A leucine on a strand of the DUF2845 domain-containing protein from Pseudomonas lies at the center of this site, ringed by aromatic and aliphatic side chains from the starting nanobody (VHH). All structures and gains or losses in binding described here are computed, and none has been measured.

Target: MPFNALRVSVLLILSTIVWPAHAESLRCGSQLVNTDDHISEIYRKCGRPGSRANLGYIEVVDSYRRRSDVKVEEWVYGPWNGMYHYLTFRGDRLFKIESKRGQ

Starting nanobody: QVQLQESGGGVVGPGGSLRLACAFSGRTSSIYQIAWFRQTPGEERDFVAAIRLRDDRTSYGDFVEGRFTITRDNAKNTVNLQMNFLKPEDTADYYCAAQFLTSDGDFYLYWGQGTQVTVSS

This is the structural model for those sequences.
Amino acid sequence: MPFNALRVSVLLILSTIVWPAHAESLRCGSQLVNTDDHISEIYRKCGRPGSRANLGYIEVVDSYRRRSDVKVEEWVYGPWNGMYHYLTFRGDRLFKIESKRGQ
Amino acid sequence: QVQLQESGGGVVGPGGSLRLACAFSGRTSSIYQIAWFRQTPGEERDFVAAIRLRDDRTSYGDFVEGRFTITRDNAKNTVNLQMNFLKPEDTADYYCAAQFLTSDGDFYLYWGQGTQVTVSS
């Protein structure tokens, strides 16, 4: 009984759903902004922040180990429904969003 | 923790000079840079100047226009802000801050108590 006329190699599809690292997001009314968005997009979608702070410069190292200085700036939105939203920019890009319940 | 102590505030006439000092102590090895900010009533804090402790690289807010100089005395763990050609618009509370940078690139601040600078006409 020697016939394997068809070998179906069942490739186990390891459907590792590769989740992209979640881009941190903030909703400004009906509009959404994400980390790595350009600062002009944030201003256009979210409007003028309640506060803006220039935090000076930090050194960053890229994947080629090159050093550069980038400006750090913090924008604060809120309170929106009791929440304050702290947006940290490095250069012209949104680096981080932190949301904290206000007092 | 880190302790900050500002000094050198006061009252001067327009065109005058003041020298602010920020003495820092405690866990100082993790401080990325020492900065000065200022605040007028009803306004947010504005960046004035910073000095990076690793290599003394400096940065300034645009309104400084070469009038202020930030320096560091490594022997005394003190950062000084020399303010020259003072204008009435420079009247504010001046705050020293210790700035920390995490390995993930987060940036956070620890604030001093502030020292008042008044430039009266």

Numbering is sequential along each chain rather than by an antibody scheme. The leucine is target L55, covered by binder F37, F47, F107 and L109. Farther along the target come Y57, I58 and the acidic E59 and D69, while R90, F95 and K96 face CDR3. Each mutant is compared with the parent, the best design so far, and every mutation is in the binder.

Y32->F removes the hydroxyl from a CDR1 tyrosine that rests on target I58 and hydrogen-bonds to the E59 backbone. The mutant ranks worse, and its placement on the target is uncertain. Since the ring survives, the lost hydrogen bond is the likely cause.

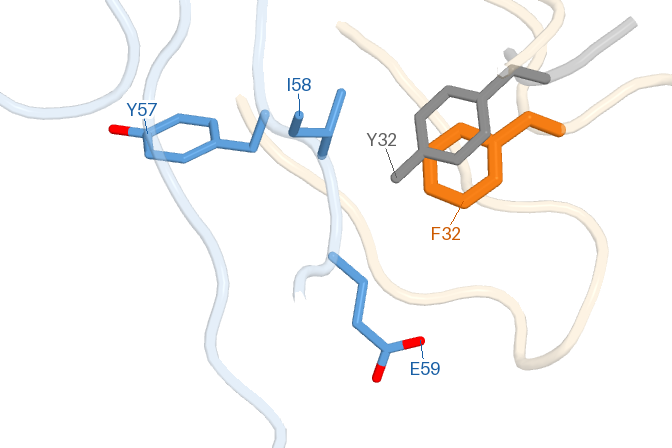
Y32->F beside target Y57, I58 and E59, with the old side chain gray, the new one orange and target residues blue. In every panel, a dashed line is a polar contact in that particular model; the description keeps to bonds found in a majority of the models.

The next mutant combines Y32->V, S59->T, D104->H and D106->E. Besides Y32, these replace a CDR2 serine lying against target Y57 and two CDR3 aspartates that graze F95, with D106 also near R90 and K96. Predicted binding is weaker, and no reliable pose emerges. Losing the tyrosine could be enough, but the four effects cannot be separated.

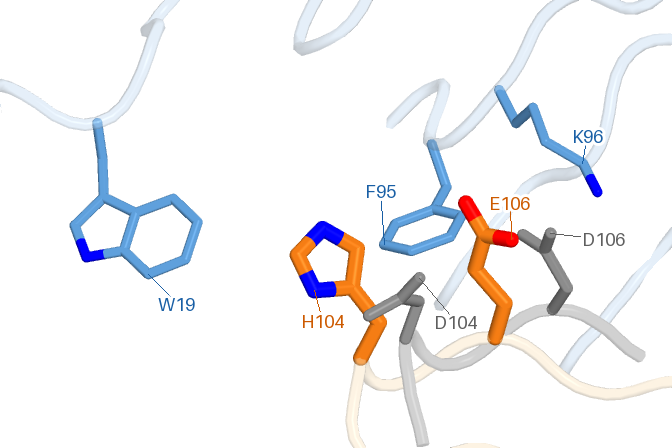
D106->E and D104->H, with target W19, F95 and K96.

L101->F, D104->S, D106->E and F107->V are all in CDR3. L101 contacts target I58, F107 covers L55, I58 and V72, and the aspartates sit loosely near F95. The set is expected to reduce affinity. The complex is poorly defined, so disturbed hydrophobic packing is only a guess.

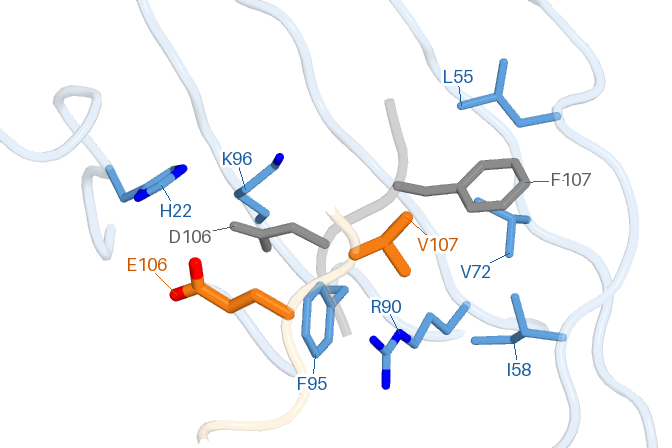
F107->V and D106->E among target L55, I58, V72, R90, F95 and K96.

Y32->Q is paired with R54->S, which removes a CDR2 arginine that forms a salt bridge with target E59 but also lies near the like-charged R67. The pair ranks worse, without a dependable pose. Both old residues hold E59, one by its backbone and one by its side chain, and either loss may contribute.

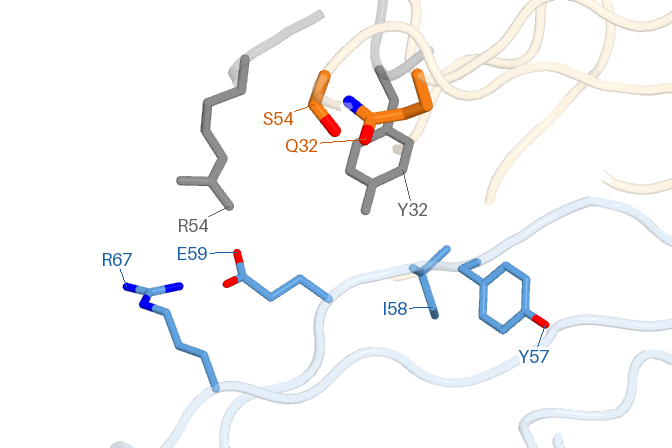
Y32->Q and R54->S near target Y57, I58, E59 and R67.

D104->L puts a hydrophobic side chain in place of an aspartate that only brushes target F95. The mutation is predicted to be harmless, though no improvement. Leucine makes the same glancing contact, suggesting that this position is too peripheral for its charge to matter much.

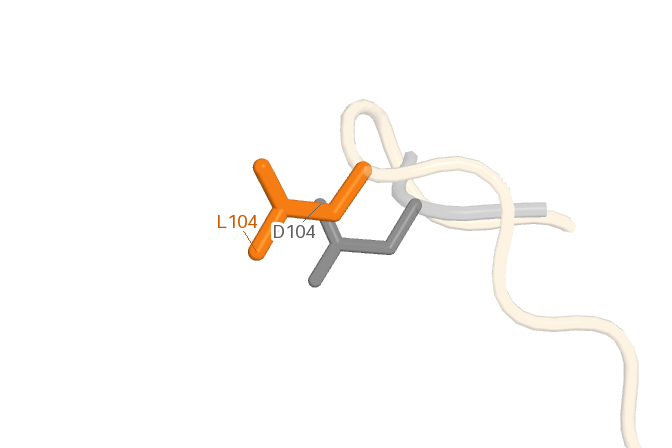
D104->L, with no target residue close enough to be drawn.

Q33->L and R52->S come together. Q33, in CDR1, lightly touches target L55 and Y57, while R52, in CDR2, lies against E59 and forms a salt bridge with D69. Predicted binding is far weaker, and the binder has no trustworthy placement. Taking a positive charge from this acidic patch is a plausible cause, although Q33->L may share the blame.

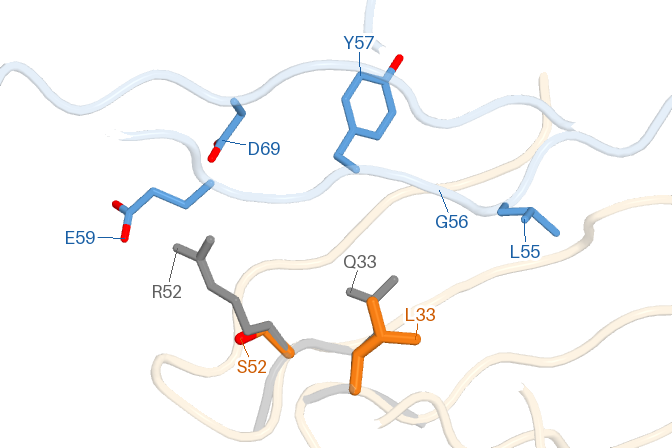
Q33->L and R52->S, laid onto the parent's pose, with target L55, G56, Y57, E59 and D69.

R52->L alone replaces that arginine, at target E59 and D69, with an uncharged side chain. This is predicted to be harmful, and the pose is again uncertain. Leucine can pack but cannot pair with a carboxylate, so the position probably needs arginine's charge and reach.

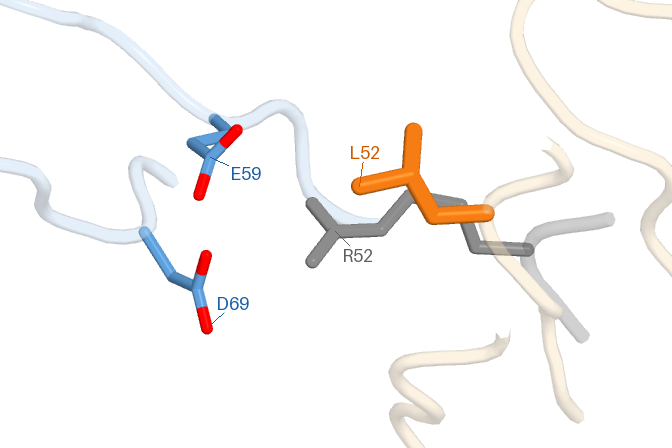
R52->L opposite target E59 and D69.

Q33->N shortens the glutamine at the fringe of target L55 and Y57 while keeping its amide. The mutant ranks about level with the parent. Asparagine skims L55, G56 and Y57; elsewhere, binder F47 leaves G56 and R54 is no longer close to target R67. Either amide seems to suit this loose contact.

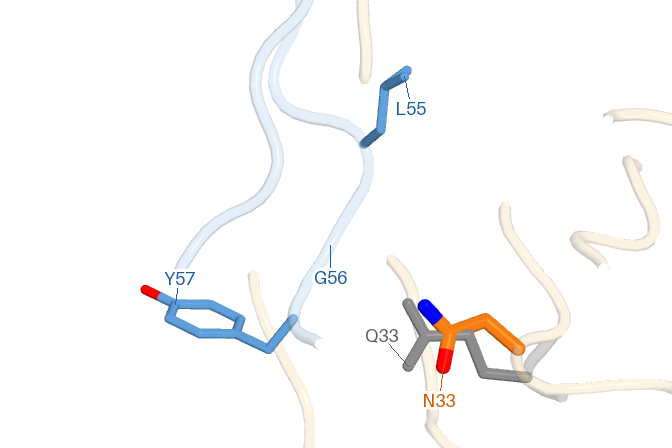
Q33->N alongside target L55, G56 and Y57.

Y32->R offers a long cation in place of the tyrosine on target I58 and the E59 backbone. It ranks worse and yields no convincing complex. Despite the nearby acid, charge apparently cannot substitute for a ring and hydroxyl together.

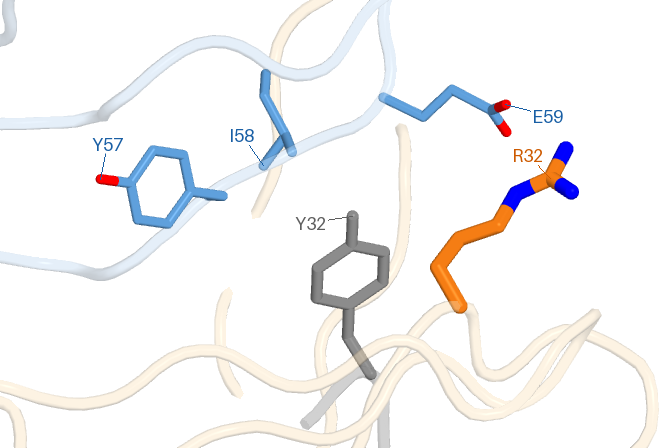
Y32->R next to target Y57, I58 and E59.

G105->L adds a side chain to a CDR3 glycine whose backbone hydrogen-bonds to target R90. The mutation is expected to reduce affinity, and it leaves the pose unresolved. Glycine may permit a backbone shape or a close approach that leucine does not.

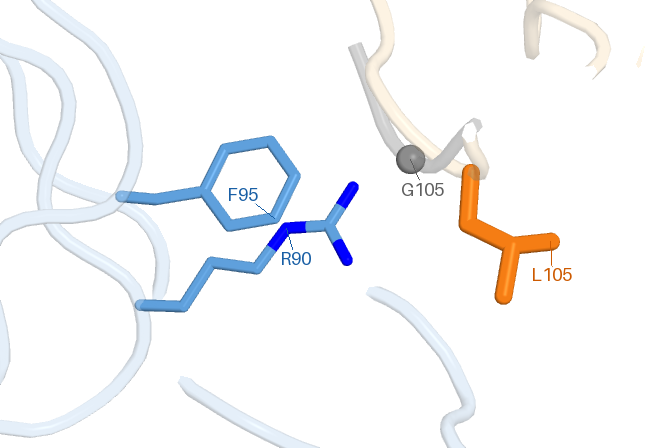
G105->L near target R90 and F95.

S59->Y enlarges the CDR2 serine that sits against target Y57. Predicted binding is far stronger, and this mutant becomes the parent. The tyrosine keeps the Y57 contact and extends to D69, both packing against it and hydrogen-bonding to it. Its ring probably fills space that serine leaves open while delivering a hydroxyl to the acid.

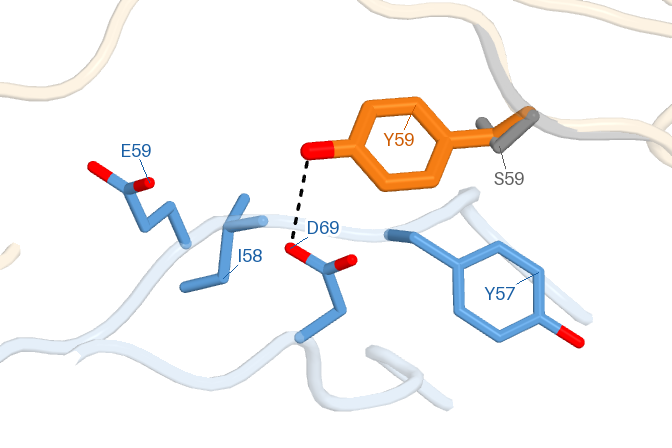
S59->Y, with the old binder laid onto the new pose, beside target Y57, I58, E59 and D69.

F107->I, on this new parent, swaps the ring over target L55, I58 and V72 for a branched side chain. The mutant ranks worse. Isoleucine retains I58 and V72 but loses L55, and added packing of binder R57 on D69 and binder D106 on K96 does not compensate. Its shape may fit this surface less well.

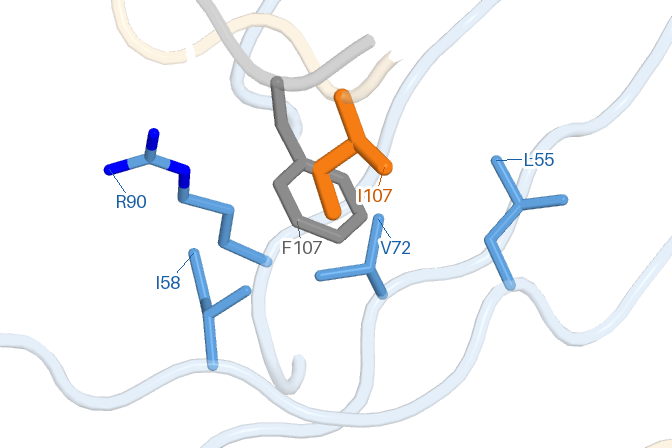
F107->I against target L55, I58, V72 and R90.

L53->M in CDR2 accompanies Q99->M, D104->A and L109->F in CDR3. In this parent, Q99 hydrogen-bonds to the target L55 backbone, D104 grazes F95, and neither leucine has a lasting contact. The combination is expected to enhance affinity, and all four mutations carry forward.

M99 now lies on target I58 and F109 brushes L55, while M53 and A104 make no consistent contact. Binder F47 gains packing on L55 and D106 on F95, F107 shifts from I58 to T88, and R52 stops packing on E59. Better hydrophobic coverage may outweigh the lost hydrogen bond, but no single mutation can be credited.

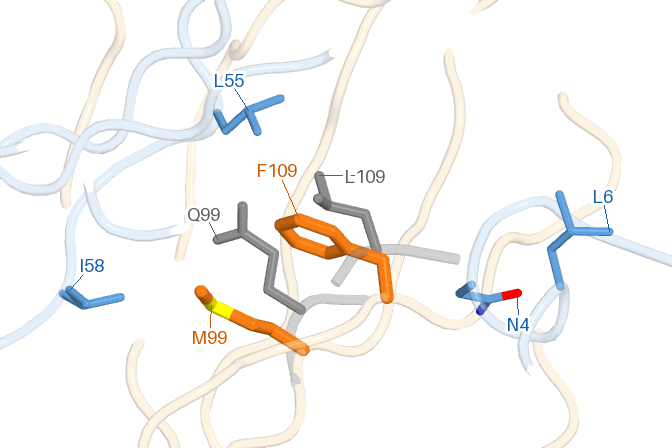
Q99->M and L109->F, with target N4, L6, L55 and I58.

D106->N neutralizes an aspartate that now packs against target F95 and K96 and forms a salt bridge with the lysine. Predicted binding is essentially unchanged, so the parent stays. Asparagine has only faint contact with either residue. The bridge may be worth little, as is common for ion pairs exposed to water.

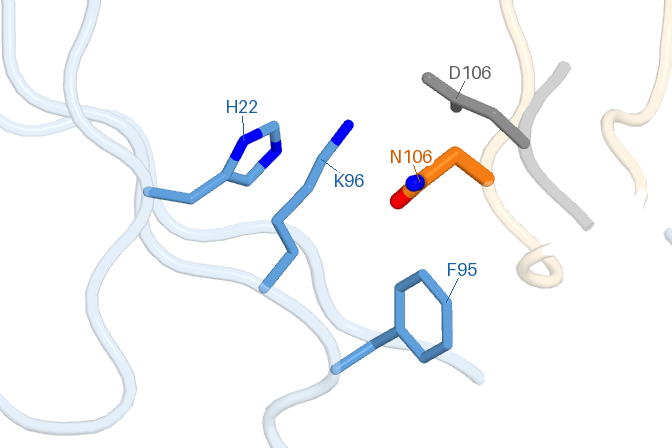
D106->N near target H22, F95 and K96.

R57->N removes another CDR2 arginine, this one paired with target D69. The mutation is predicted to be harmless and is not kept. Asparagine scarcely reaches D69, but binder R52 and Y59 remain to engage that acid, which may make R57 redundant.

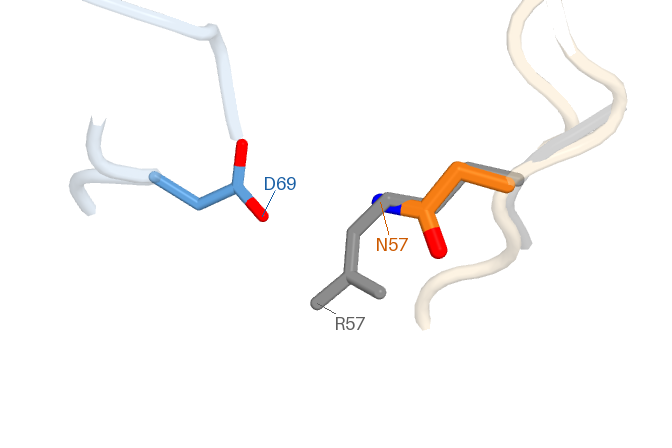
R57->N facing target D69.

F107->G deletes the ring, which in this parent rests on target V72 and T88. The mutant ranks about the same, and the parent is retained. Glycine just skirts R90 and K96, and framework D62 gains a salt bridge to target K71.

That bridge may offset the loss, or the ring may matter less now that it has left L55 and I58. Because isoleucine was tried in a different parent, the two results give no simple rule about size.

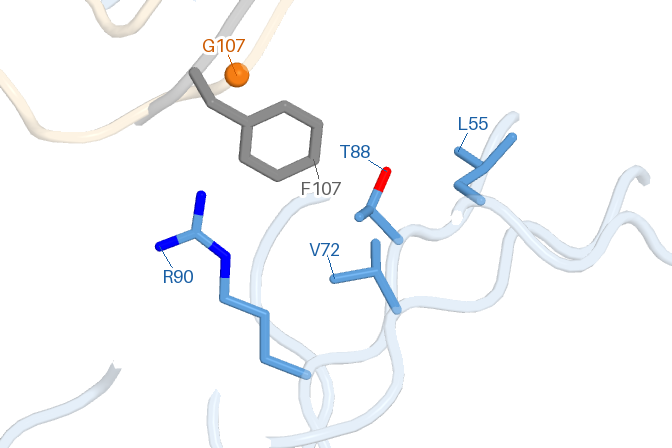
F107->G, with target L55, V72, T88 and R90.

T102->R and Y110->M change two CDR3 residues that have no persistent contact with the target. The pair is predicted to be helpful and joins the parent. Neither new side chain settles on the target, although binder L101 gains packing on I58. An indirect effect on loop shape is possible, but the contacts do not explain the gain or assign it to either mutation.

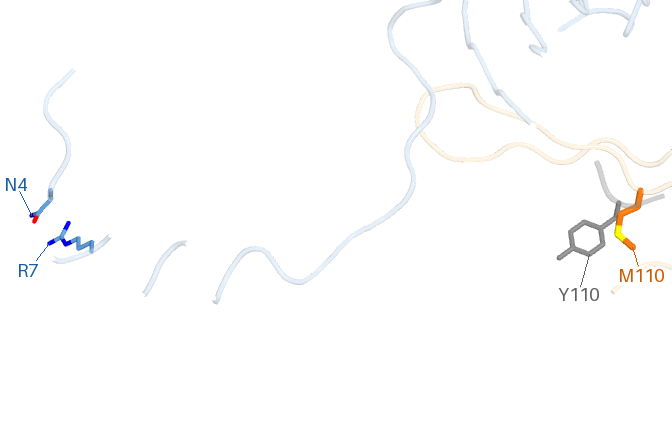
Y110->M, with target N4 and R7.

R54->H and G105->M alter the arginine paired with target E59 and the glycine whose backbone bonds to R90. Predicted binding is weaker, and neither is kept. Histidine makes no stable contact, and methionine packs on F95 without the R90 bond. Binder L101 loses I58 and D106 loses F95, while R57 gains packing on D69. The result fits the earlier cost of enlarging G105, though the lost salt bridge may also count.

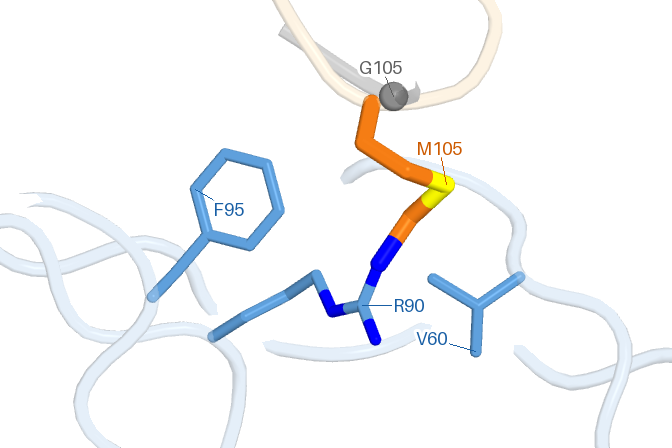
G105->M near target V60, R90 and F95.

The best design carries L53->M, S59->Y, Q99->M, T102->R, D104->A, L109->F and Y110->M. It ranks far better than the start, and its interface is predicted with confidence.

Final nanobody: QVQLQESGGGVVGPGGSLRLACAFSGRTSSIYQIAWFRQTPGEERDFVAAIRMRDDRTYYGDFVEGRFTITRDNAKNTVNLQMNFLKPEDTADYYCAAMFLRSAGDFYFMWGQGTQVTVSS

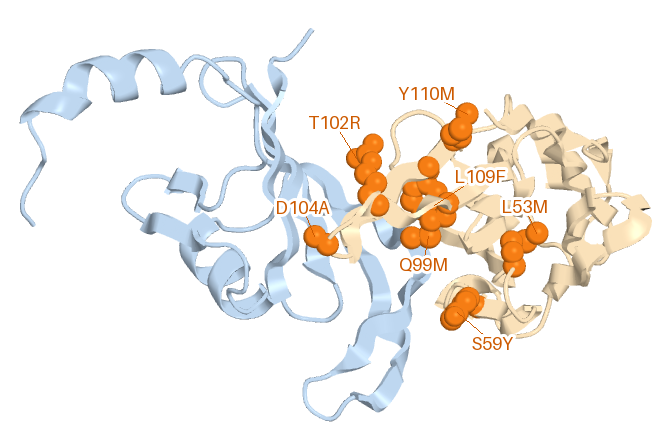
The final complex, with the target pale blue, the binder pale orange and side chains that differ from the start as orange spheres.

The predictions favor a binder that covers the target's L55 to I58 stretch with nonpolar surface and meets E59 and D69 with polar partners. The clearest gain is tyrosine at binder position 59, spanning target Y57 and D69. Y32 supplies a ring for I58 and a hydroxyl for the E59 backbone, and R52 pairs with both acids in the final model. G105 keeps the backbone bond to R90.

Around these, framework F37 and F47 cover target L55, and M99 and L101 cover I58, though none was tested alone. Binder R54 is worth keeping for E59, with the caveat that it was only replaced alongside other mutations. Position 104 and the charges at 57 and 106 look negotiable, Q33 tolerates asparagine, and the value of F107 appears to depend on the surrounding design. The predictions argue against replacing Y32, even with phenylalanine, making R52 uncharged, adding bulk at G105, or putting isoleucine at 107.